Stage 0 sporulation protein A homolog and a 68-residue minibinder: substitutions at a helical interface

The target is the stage 0 sporulation protein A homolog from Eubacteriales; the chain shown may be one domain of it. Spo0A is best known as a response regulator that governs entry into sporulation.

Target sequence: MGMKVLVVDDHPIVRAGIKSILLKEFDIHEAYEASNKKEALNLLETKNIELAIIDLKLKEEEGLDIISEIKLKQSKSKFIVISSAISNSDFIRGEHIGVDGYILKSSNIEDLIYAVNTVNRGIKYYHPSIVQYKLGNNTSFTVNRLTSREKDILIEVSKGLSNVDIAEKLFLSESTVKKHVSSILGKLSLSKRSQVAYYMNSVELGGIEG

The site centers on a target helix running from Pro12 to Glu25. It offers greasy residues (Ile13, Val14, Ile21, Leu23), small ones (Ala16, Gly17) and charged ones (Arg15, Lys19, Lys24, Glu25). A second helix, beginning near Ile109, and nearby loops border it.

Starting binder sequence: SEAATQRQLDRLLALVEGSRDAELRALIRRGQRRLAGRSVSERLYQFARMAVQHIENRAARGEPDPDQ

The predicted pose of the binder on its target:
Amino acid sequence: MGMKVLVVDDHPIVRAGIKSILLKEFDIHEAYEASNKKEALNLLETKNIELAIIDLKLKEEEGLDIISEIKLKQSKSKFIVISSAISNSDFIRGEHIGVDGYILKSSNIEDLIYAVNTVNRGIKYYHPSIVQYKLGNNTSFTVNRLTSREKDILIEVSKGLSNVDIAEKLFLSESTVKKHVSSILGKLSLSKRSQVAYYMNSVELGGIEG
Amino acid sequence: SEAATQRQLDRLLALVEGSRDAELRALIRRGQRRLAGRSVSERLYQFARMAVQHIENRAARGEPDPDQ
């Protein structure tokens, strides 16, 4: 019995190509396509998708928003994200919401095949570059000391939201958010709130000078 | 089925020919000549692989997508 898959990508050629590769390499019962968040959510809600491969950047939308929304509806689907780069913020969020695999766009297509096989076995897949960079990096280790709530707040601070906006979004009091922000800054060894966005972006640059 | 595979190949080739990415069109046209005589399934796989890799490599280099 073949599996049902979904490919979400706003590039029609990439989407068609990935679908064709999956159909050749795996026993697929049905392969669905979506080019945006609305289409993807509709299919995930109605088609019993077992595996979704989602581009992290979809024009003006974030692929992780699709995954977070459908998981609130207790989806059992497995999710592999594809990205040209994975920021600290995206990685932290992806791990928090339960992304099952991460593939870099610079990877050979064979990495997609290995990722699908790995995820189908119930094992998370990380492109080797992510393992060497993110998991071996002090940033990933330091962030893991944060509570789940602190990680939620860290993500919103990194986007530039005020404490009032964060409180409203996460259904917390402003004083609770302020307390958590202070705790986060202490744990990350930062003295100013403004440093959070810079801190989150520094690992993406990797100290590489152009 | 073979008919379904042919439809997917036709769709992929039409998308490539309609692309503003001249390098992609040239790449796939060379592939069509080189893989003439191969099965529909093999041609579809190789063209899909070539097209996806080309587009993703361009994006990874930070180059603009001609079709965007």
């Amino acid at each position: 019995m073949g599996m049902k898959v979904l490919v979400v990508d706003d590039h029609p050629i990439v989407r068609a190509g990935i679908k064709s590769i999956l159909l050749k390499e795996f026993d697929i019962h049905e392969a669905y396509e979506a080019s945006n968040k609305k289409e993807a959510l509709n299919l995930l809600e109605t088609k019993n998708i077992e595996l979704a491969i989602i581009d992290l950047k979809l024009k003006e939308e974030e692929g992780l928003d699709i995954i977070s929304e459908i998981k609130l509806k207790q989806s059992k689907s497995k999710f592999i994200v594809i990205s040209s780069a994975i920021s600290n913020s995206d990685f932290i969020r992806g791990e928090h919401i339960g992304v099952d695999g991460y593939i870099l766009k610079s990877s050979n297509i064979e990495d997609l095949i290995y990722a699908v096989n790995t995820v189908n076995r119930g094992i998370k897949y990380y492109h080797p570059s992510i393992v060497q960079y993110k998991l071996g990096n002090n940033t990933s280790f330091t962030v893991n000391r944060l509570t789940s709530r602190e990680k939620d707040i860290l993500i919103e601070v990194s986007k530039g939201l005020s404490n009032v906006d964060i409180a409203e979004k996460l259904f917390l009091s402003e004083s609770t958010v302020k307390k958590h922000v202070s705790s986060i800054l202490g744990k990350l060894s930062l003295s100013k709130r403004s440093q959070v966005a810079y801190y989150m972006n520094s690992v993406e640059l990797g100290g590489i000078e152009g | 089925s073979e008919a379904a595979t042919q439809r997917q190949l036709d769709r992929l080739l039409a998308l490539v020919e309609g692309s503003r990415d001249a390098e992609l069109r040239a790449l796939i046209r060379r592939g069509q000549r080189r893989l003439a005589g191969r099965s529909v399934s093999e041609r579809l796989y190789q063209f899909a692989r070539m097209a996806v890799q080309h587009i993703e490599n361009r994006a990874a280099r930070g180059e603009p997508d001609p079709d965007q």

The binder meets this site mainly with its first and third helices. Structures and binding effects alike are computed, by scoring modelled interfaces, and none has been measured. Each round makes one substitution in the best design so far, the incumbent.

Round 1. Arginine 11 lies in the binder's first helix. What happens on going from arginine 11 to phenylalanine, trading a charge for an aromatic ring?

Result: The substitution is predicted to impair binding severely, and the starting design remains the incumbent. Arg11 forms a salt bridge with the target's Glu33, though it also sits near the like-charged Arg15 and Lys19. With Phe11 the model finds no trustworthy placement. A likely reason is that a greasy ring suits these charged surroundings poorly.

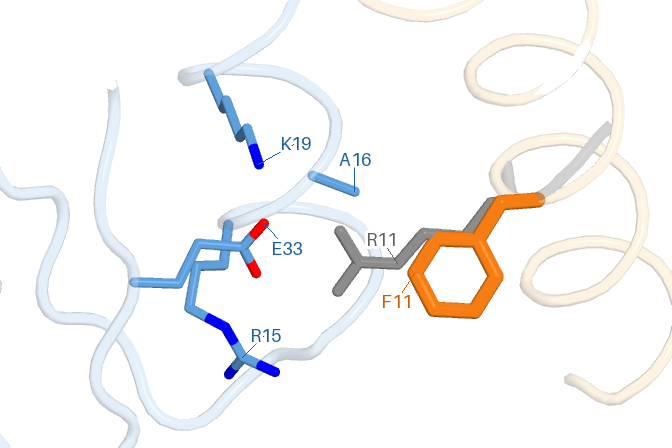
Arginine 11 to phenylalanine, with the variant laid onto the earlier design's pose; old side chain gray, new one orange, and target residues Arg15, Ala16, Lys19 and Glu33 blue. Throughout, dashed lines are the polar contacts of just the one model drawn; the text counts only contacts that most of the models share.

Round 2. Glutamine 8 sits near the start of the same helix. Does glutamine 8 to arginine, a longer and charged side chain, help or hurt?

Result: Binding is predicted to improve, and Arg8 is carried forward. Gln8 made only marginal contact with the target's Lys19, Ser20 and Leu23, whereas Arg8 packs against Leu23. Elsewhere, the binder's Ser41 gains a hydrogen bond to Lys24 and its Arg49 a salt bridge with Glu110. The longer side chain may simply reach more of the target.

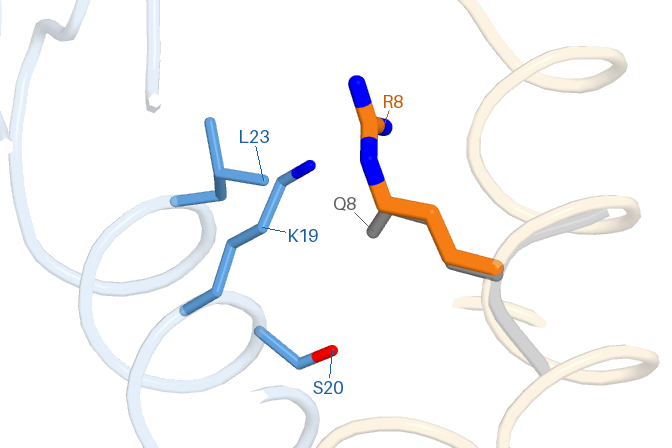
Glutamine 8 to arginine, beside target residues Lys19, Ser20 and Leu23.

Round 3. Aspartate 65 is in the loop after the third helix. What does aspartate 65 to glutamate do, keeping the charge but adding length?

Result: This one is predicted to impair binding, so Asp65 stays. Asp65 hydrogen-bonds to the target's His11; Glu65 keeps that bond and also packs on His11. The contacts therefore do not explain the loss.

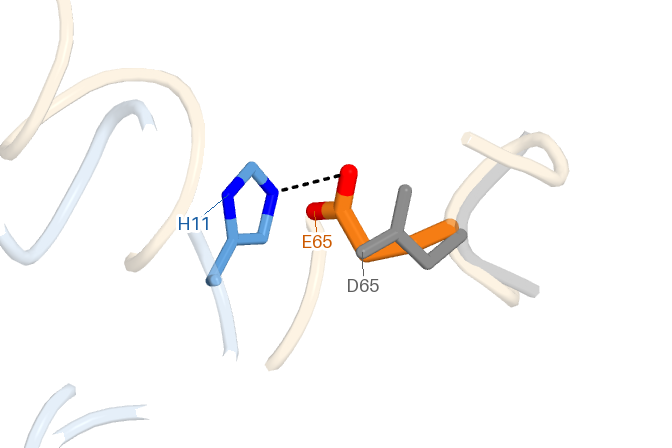
Aspartate 65 to glutamate, beside target residue His11.

Round 4. Valine 52 is in the middle of the third helix. Can the position take valine 52 to tyrosine, a far bulkier residue?

Result: No; binding is predicted to be greatly impaired, and the incumbent stands. Val52 packs against the target's Gly17, while the Tyr52 variant has no reliable modelled pose. The probable problem is size, with too much bulk for a close helix contact.

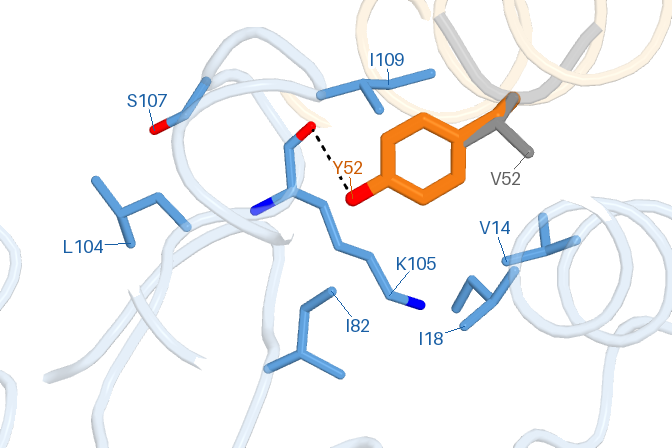
Valine 52 to tyrosine, with target residues Val14, Ile18, Ile82, Leu104, Lys105, Ser107 and Ile109.

Round 5. Isoleucine 55 lies one turn further along that helix. Is isoleucine 55 to methionine, one greasy side chain for another, a harmless exchange?

Result: A large impairment of binding is predicted, and Ile55 is retained. It packs on the target's His11, Ile13 and Val14, but the model cannot place the Met55 variant with confidence. Since both residues are hydrophobic, shape may matter here as well as greasiness.

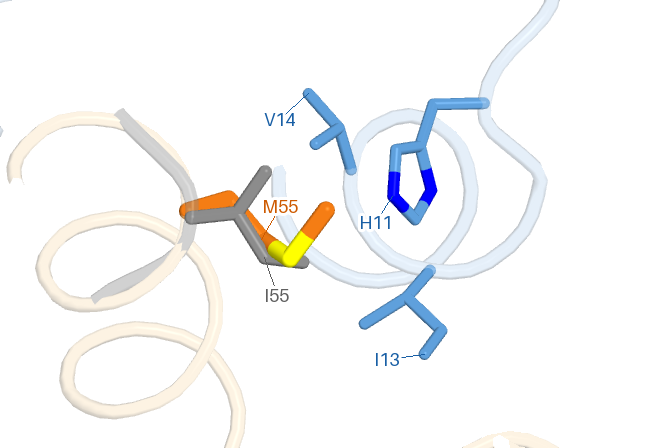
Isoleucine 55 to methionine, with the variant laid onto the earlier design's pose, near target residues His11, Ile13 and Val14.

Round 6. Leucine 12 is in the first helix. What follows from leucine 12 to isoleucine, which only moves a branch of the side chain?

Result: Small as the change looks, it is predicted to impair binding strongly, and it is dropped. Leu12 has slight contact with the target's Ile13 and Ala16; Ile12 packs on Ala16, and the binder's Gln53 gains packing on Asn108. In exchange, Val16 of the binder loses its packing on Ile13, and Ser41 its hydrogen bond to Lys24. The lost greasy contact may outweigh the gains.

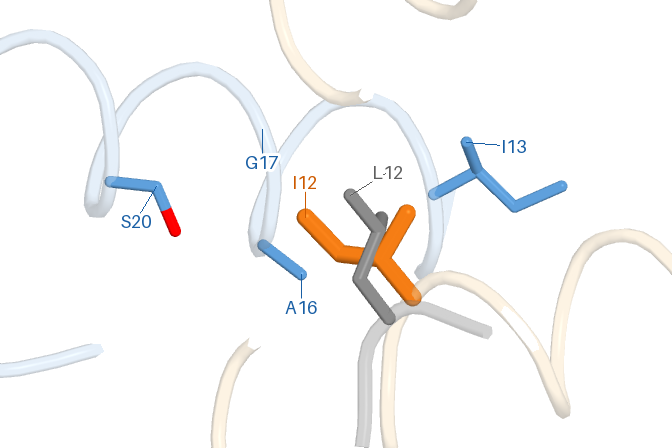
Leucine 12 to isoleucine, beside target residues Ile13, Ala16, Gly17 and Ser20.

Round 7. Leucine 15 is also in the first helix. Would leucine 15 to phenylalanine, larger and aromatic, make a better greasy contact?

Result: The prediction is a severe impairment of binding, leaving Leu15 in place. Leu15 packs on the target's Pro12 and Ile13, and with Phe15 no dependable pose emerges. The ring is perhaps too large for the space that leucine fills.

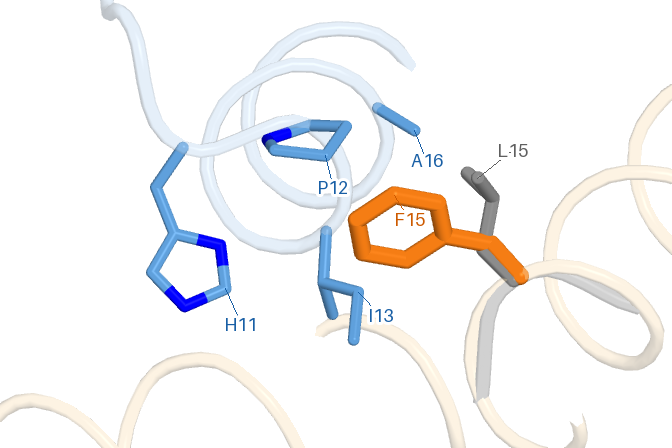
Leucine 15 to phenylalanine, with the variant laid onto the earlier design's pose, near target residues His11, Pro12, Ile13 and Ala16.

Round 8. Tyrosine 45 sits in the first half of the third helix. How does tyrosine 45 to arginine fare, with a positive charge replacing an aromatic ring?

Result: Badly: it is predicted to impair binding by a wide margin, and the incumbent is unchanged. Tyr45 packs on the target's Ile21, Lys24 and Glu25 and hydrogen-bonds to Glu25. The Arg45 variant gives no convincing placement. Arginine could suit Glu25, but it brings like charge towards Lys24 and gives up the ring.

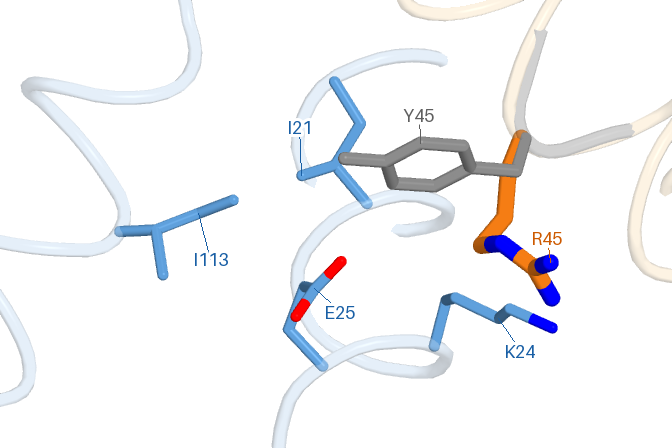
Tyrosine 45 to arginine, with the variant laid onto the earlier design's pose, near target residues Ile21, Lys24, Glu25 and Ile113.

Round 9. Back at isoleucine 55, what does isoleucine 55 to tyrosine do, adding a ring and a hydroxyl?

Result: Again binding is predicted to be heavily impaired, and Ile55 remains. Tyr55 touches the same target residues, His11, Ile13 and Val14. The binder's Leu24 even gains packing on Ile13 and its Glu56 on Ser106, while Ser41 loses its hydrogen bond to Lys24. That single listed loss hardly accounts for so large an effect.

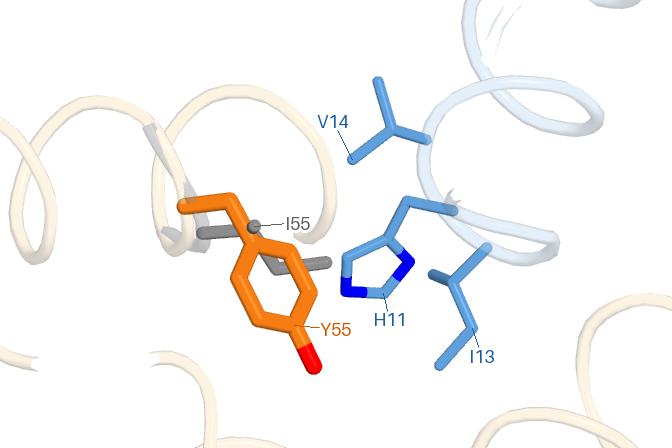
Isoleucine 55 to tyrosine, beside target residues His11, Ile13 and Val14.

Round 10. Serine 41 is near the start of the third helix. Does serine 41 to glutamate, from small and neutral to longer and negative, change the picture?

Result: It is predicted to improve binding, and Glu41 joins Arg8 in the new incumbent. Ser41 hydrogen-bonds to the target's Lys24; Glu41 packs on that lysine instead. A negative charge beside a positive one is the likely benefit.

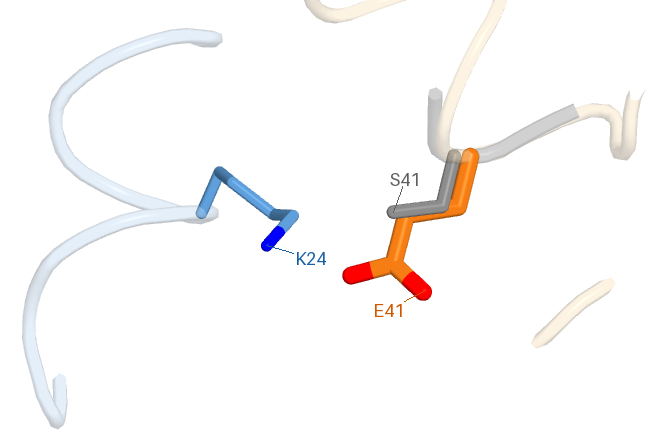
Serine 41 to glutamate, beside target residue Lys24.

Round 11. Glutamine 53 is in the third helix. What comes of glutamine 53 to tyrosine, an aromatic ring in place of an amide?

Result: Binding is predicted to be impaired, and Gln53 is kept. The side chain of Gln53 hydrogen-bonds to the backbone of the target's Ile109. Tyr53 packs on Asn108 instead, and the binder's Glu56 gains packing on Val14. Losing the amide's polar contact may be the cost.

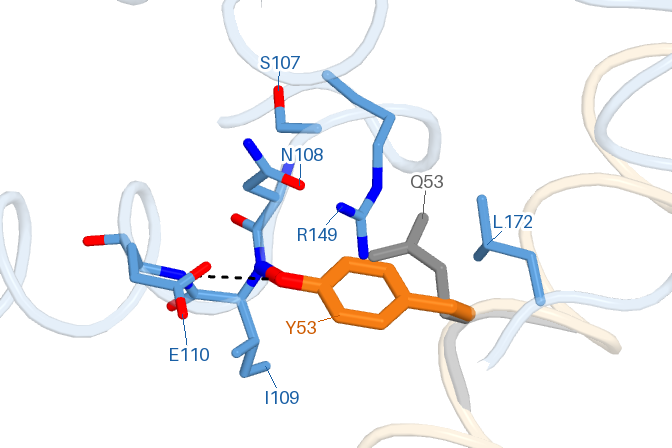
Glutamine 53 to tyrosine, with the old binder laid onto the new pose, near target residues Ser107, Asn108, Ile109, Glu110, Arg149 and Leu172.

Round 12. Glutamate 56 follows Ile55 in the third helix. What is the effect of glutamate 56 to tryptophan, a charge exchanged for the largest aromatic side chain?

Result: A large improvement in binding is predicted, and Trp56 enters the incumbent. Glu56 packs on the target's Lys105 but lies near the like-charged Asp9. Trp56 packs on Ile82, Ile103, Lys105, Ser107, Ile109 and Leu112, and the binder's Gln53 adds packing on Ile109. The broad, greasy ring probably suits this cluster of hydrophobic residues far better than a charge does.

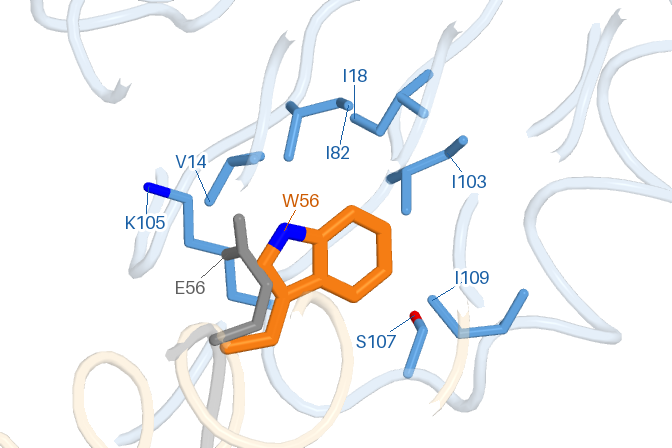
Glutamate 56 to tryptophan, beside target residues Val14, Ile18, Ile82, Ile103, Lys105, Ser107 and Ile109.

Round 13. Does the charge at position 65 matter? The substitution is aspartate 65 to asparagine, nearly the same size but neutral.

Result: Binding is predicted to stay about the same, so the incumbent keeps Asp65. The hydrogen bond from Asp65 to the target's His11 disappears, leaving Asn65 with only slight contact. That bond seems to carry little weight in the prediction.

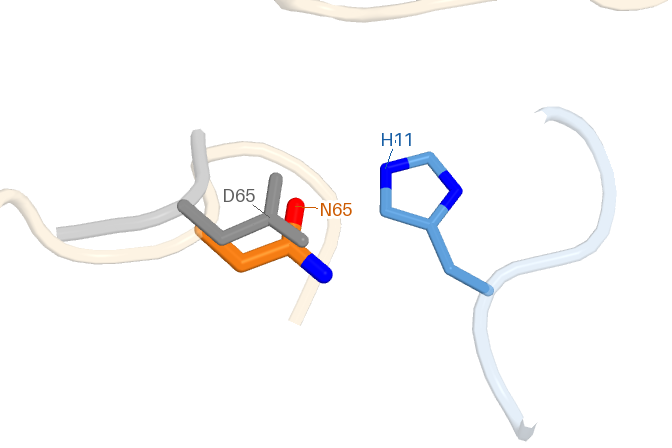
Aspartate 65 to asparagine, beside target residue His11.

Round 14. Position 8 now holds arginine. Is arginine 8 to histidine, a shorter side chain with a ring, an equal alternative?

Result: Roughly equal, since no clear change in binding is predicted; Arg8 stays. Arg8 packs on the target's Leu23, while His8 only grazes Lys19, Ser20 and Leu23. Packing on Leu23 thus appears helpful at most, not essential.

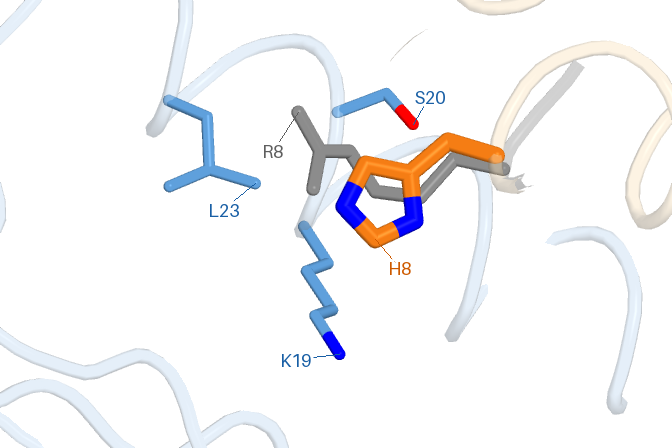
Arginine 8 to histidine, beside target residues Lys19, Ser20 and Leu23.

Round 15. What if arginine 11 is made small and neutral but still polar, by arginine 11 to asparagine?

Result: Predicted binding is much the same, and Arg11 is retained. Its salt bridge with the target's Glu33 goes, but so does its closeness to the like-charged Arg15 and Lys19; Asn11 has only faint contact with Ala16. The favorable and unfavorable charge effects may roughly cancel.

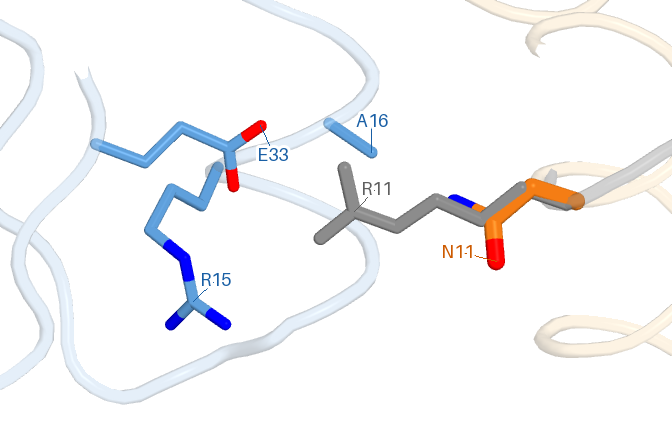
Arginine 11 to asparagine, beside target residues Arg15, Ala16 and Glu33.

Round 16. Glutamate 41 can be shortened without losing its charge. What does glutamate 41 to aspartate do?

Result: It is predicted to leave binding about where it was, and Glu41 stays. Glu41 packs on the target's Lys24 and forms a salt bridge with it, whereas Asp41 scarcely reaches that lysine. The binder's Arg49 also loses packing on Ile109. The shared negative charge may be why the two score alike.

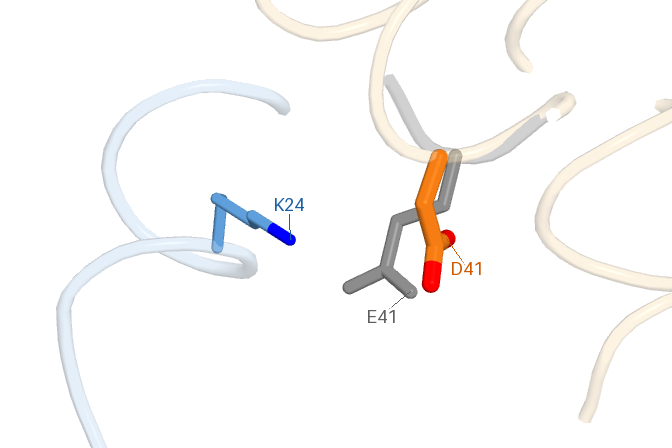
Glutamate 41 to aspartate, beside target residue Lys24.

The overall best design is the incumbent from round 12. It carries Arg8, Glu41 and Trp56, and its binding is predicted to be far better than that of the starting design.

Final binder sequence: SEAATQRRLDRLLALVEGSRDAELRALIRRGQRRLAGRSVEERLYQFARMAVQHIWNRAARGEPDPDQ

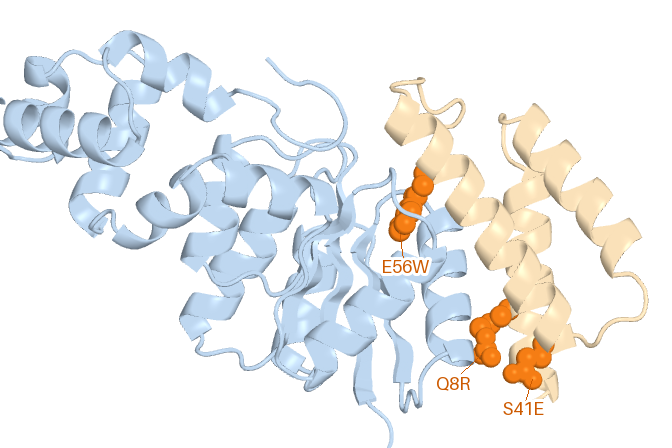
The whole final complex, with the target pale blue, the binder pale orange, and the side chains that differ from the start shown as orange spheres.

What, then, does this target want from a binder? The predictions favor a greasy core of fitted shape. Leu15 and Ile55 of the binder cover the target's Pro12, Ile13 and Val14, and Val52 lies against Gly17. Phenylalanine at 15, tyrosine at 52, and methionine or tyrosine at 55 all scored far worse, so extra bulk or a merely similar hydrophobic residue is a poor bet there. Leucine is also preferred at 12, though its own contacts are slight.

Aromatic rings are favored at two places: tyrosine at 45, over Ile21, Lys24 and Glu25, and tryptophan at 56, over the hydrophobic patch around Ile82, Ile103 and Ile109. At 53, glutamine is preferred to tyrosine.

Around the rim, chemistry matters more than exact shape. Near Lys24, position 41 favors a negative charge, with glutamate and aspartate about equal. Position 8 accepts arginine or histidine, and position 11 arginine or asparagine, but phenylalanine at 11 is best avoided. At 65, aspartate and asparagine are about equal, while glutamate is disfavored for reasons the contacts do not show. Whether any of these designs truly binds remains unknown.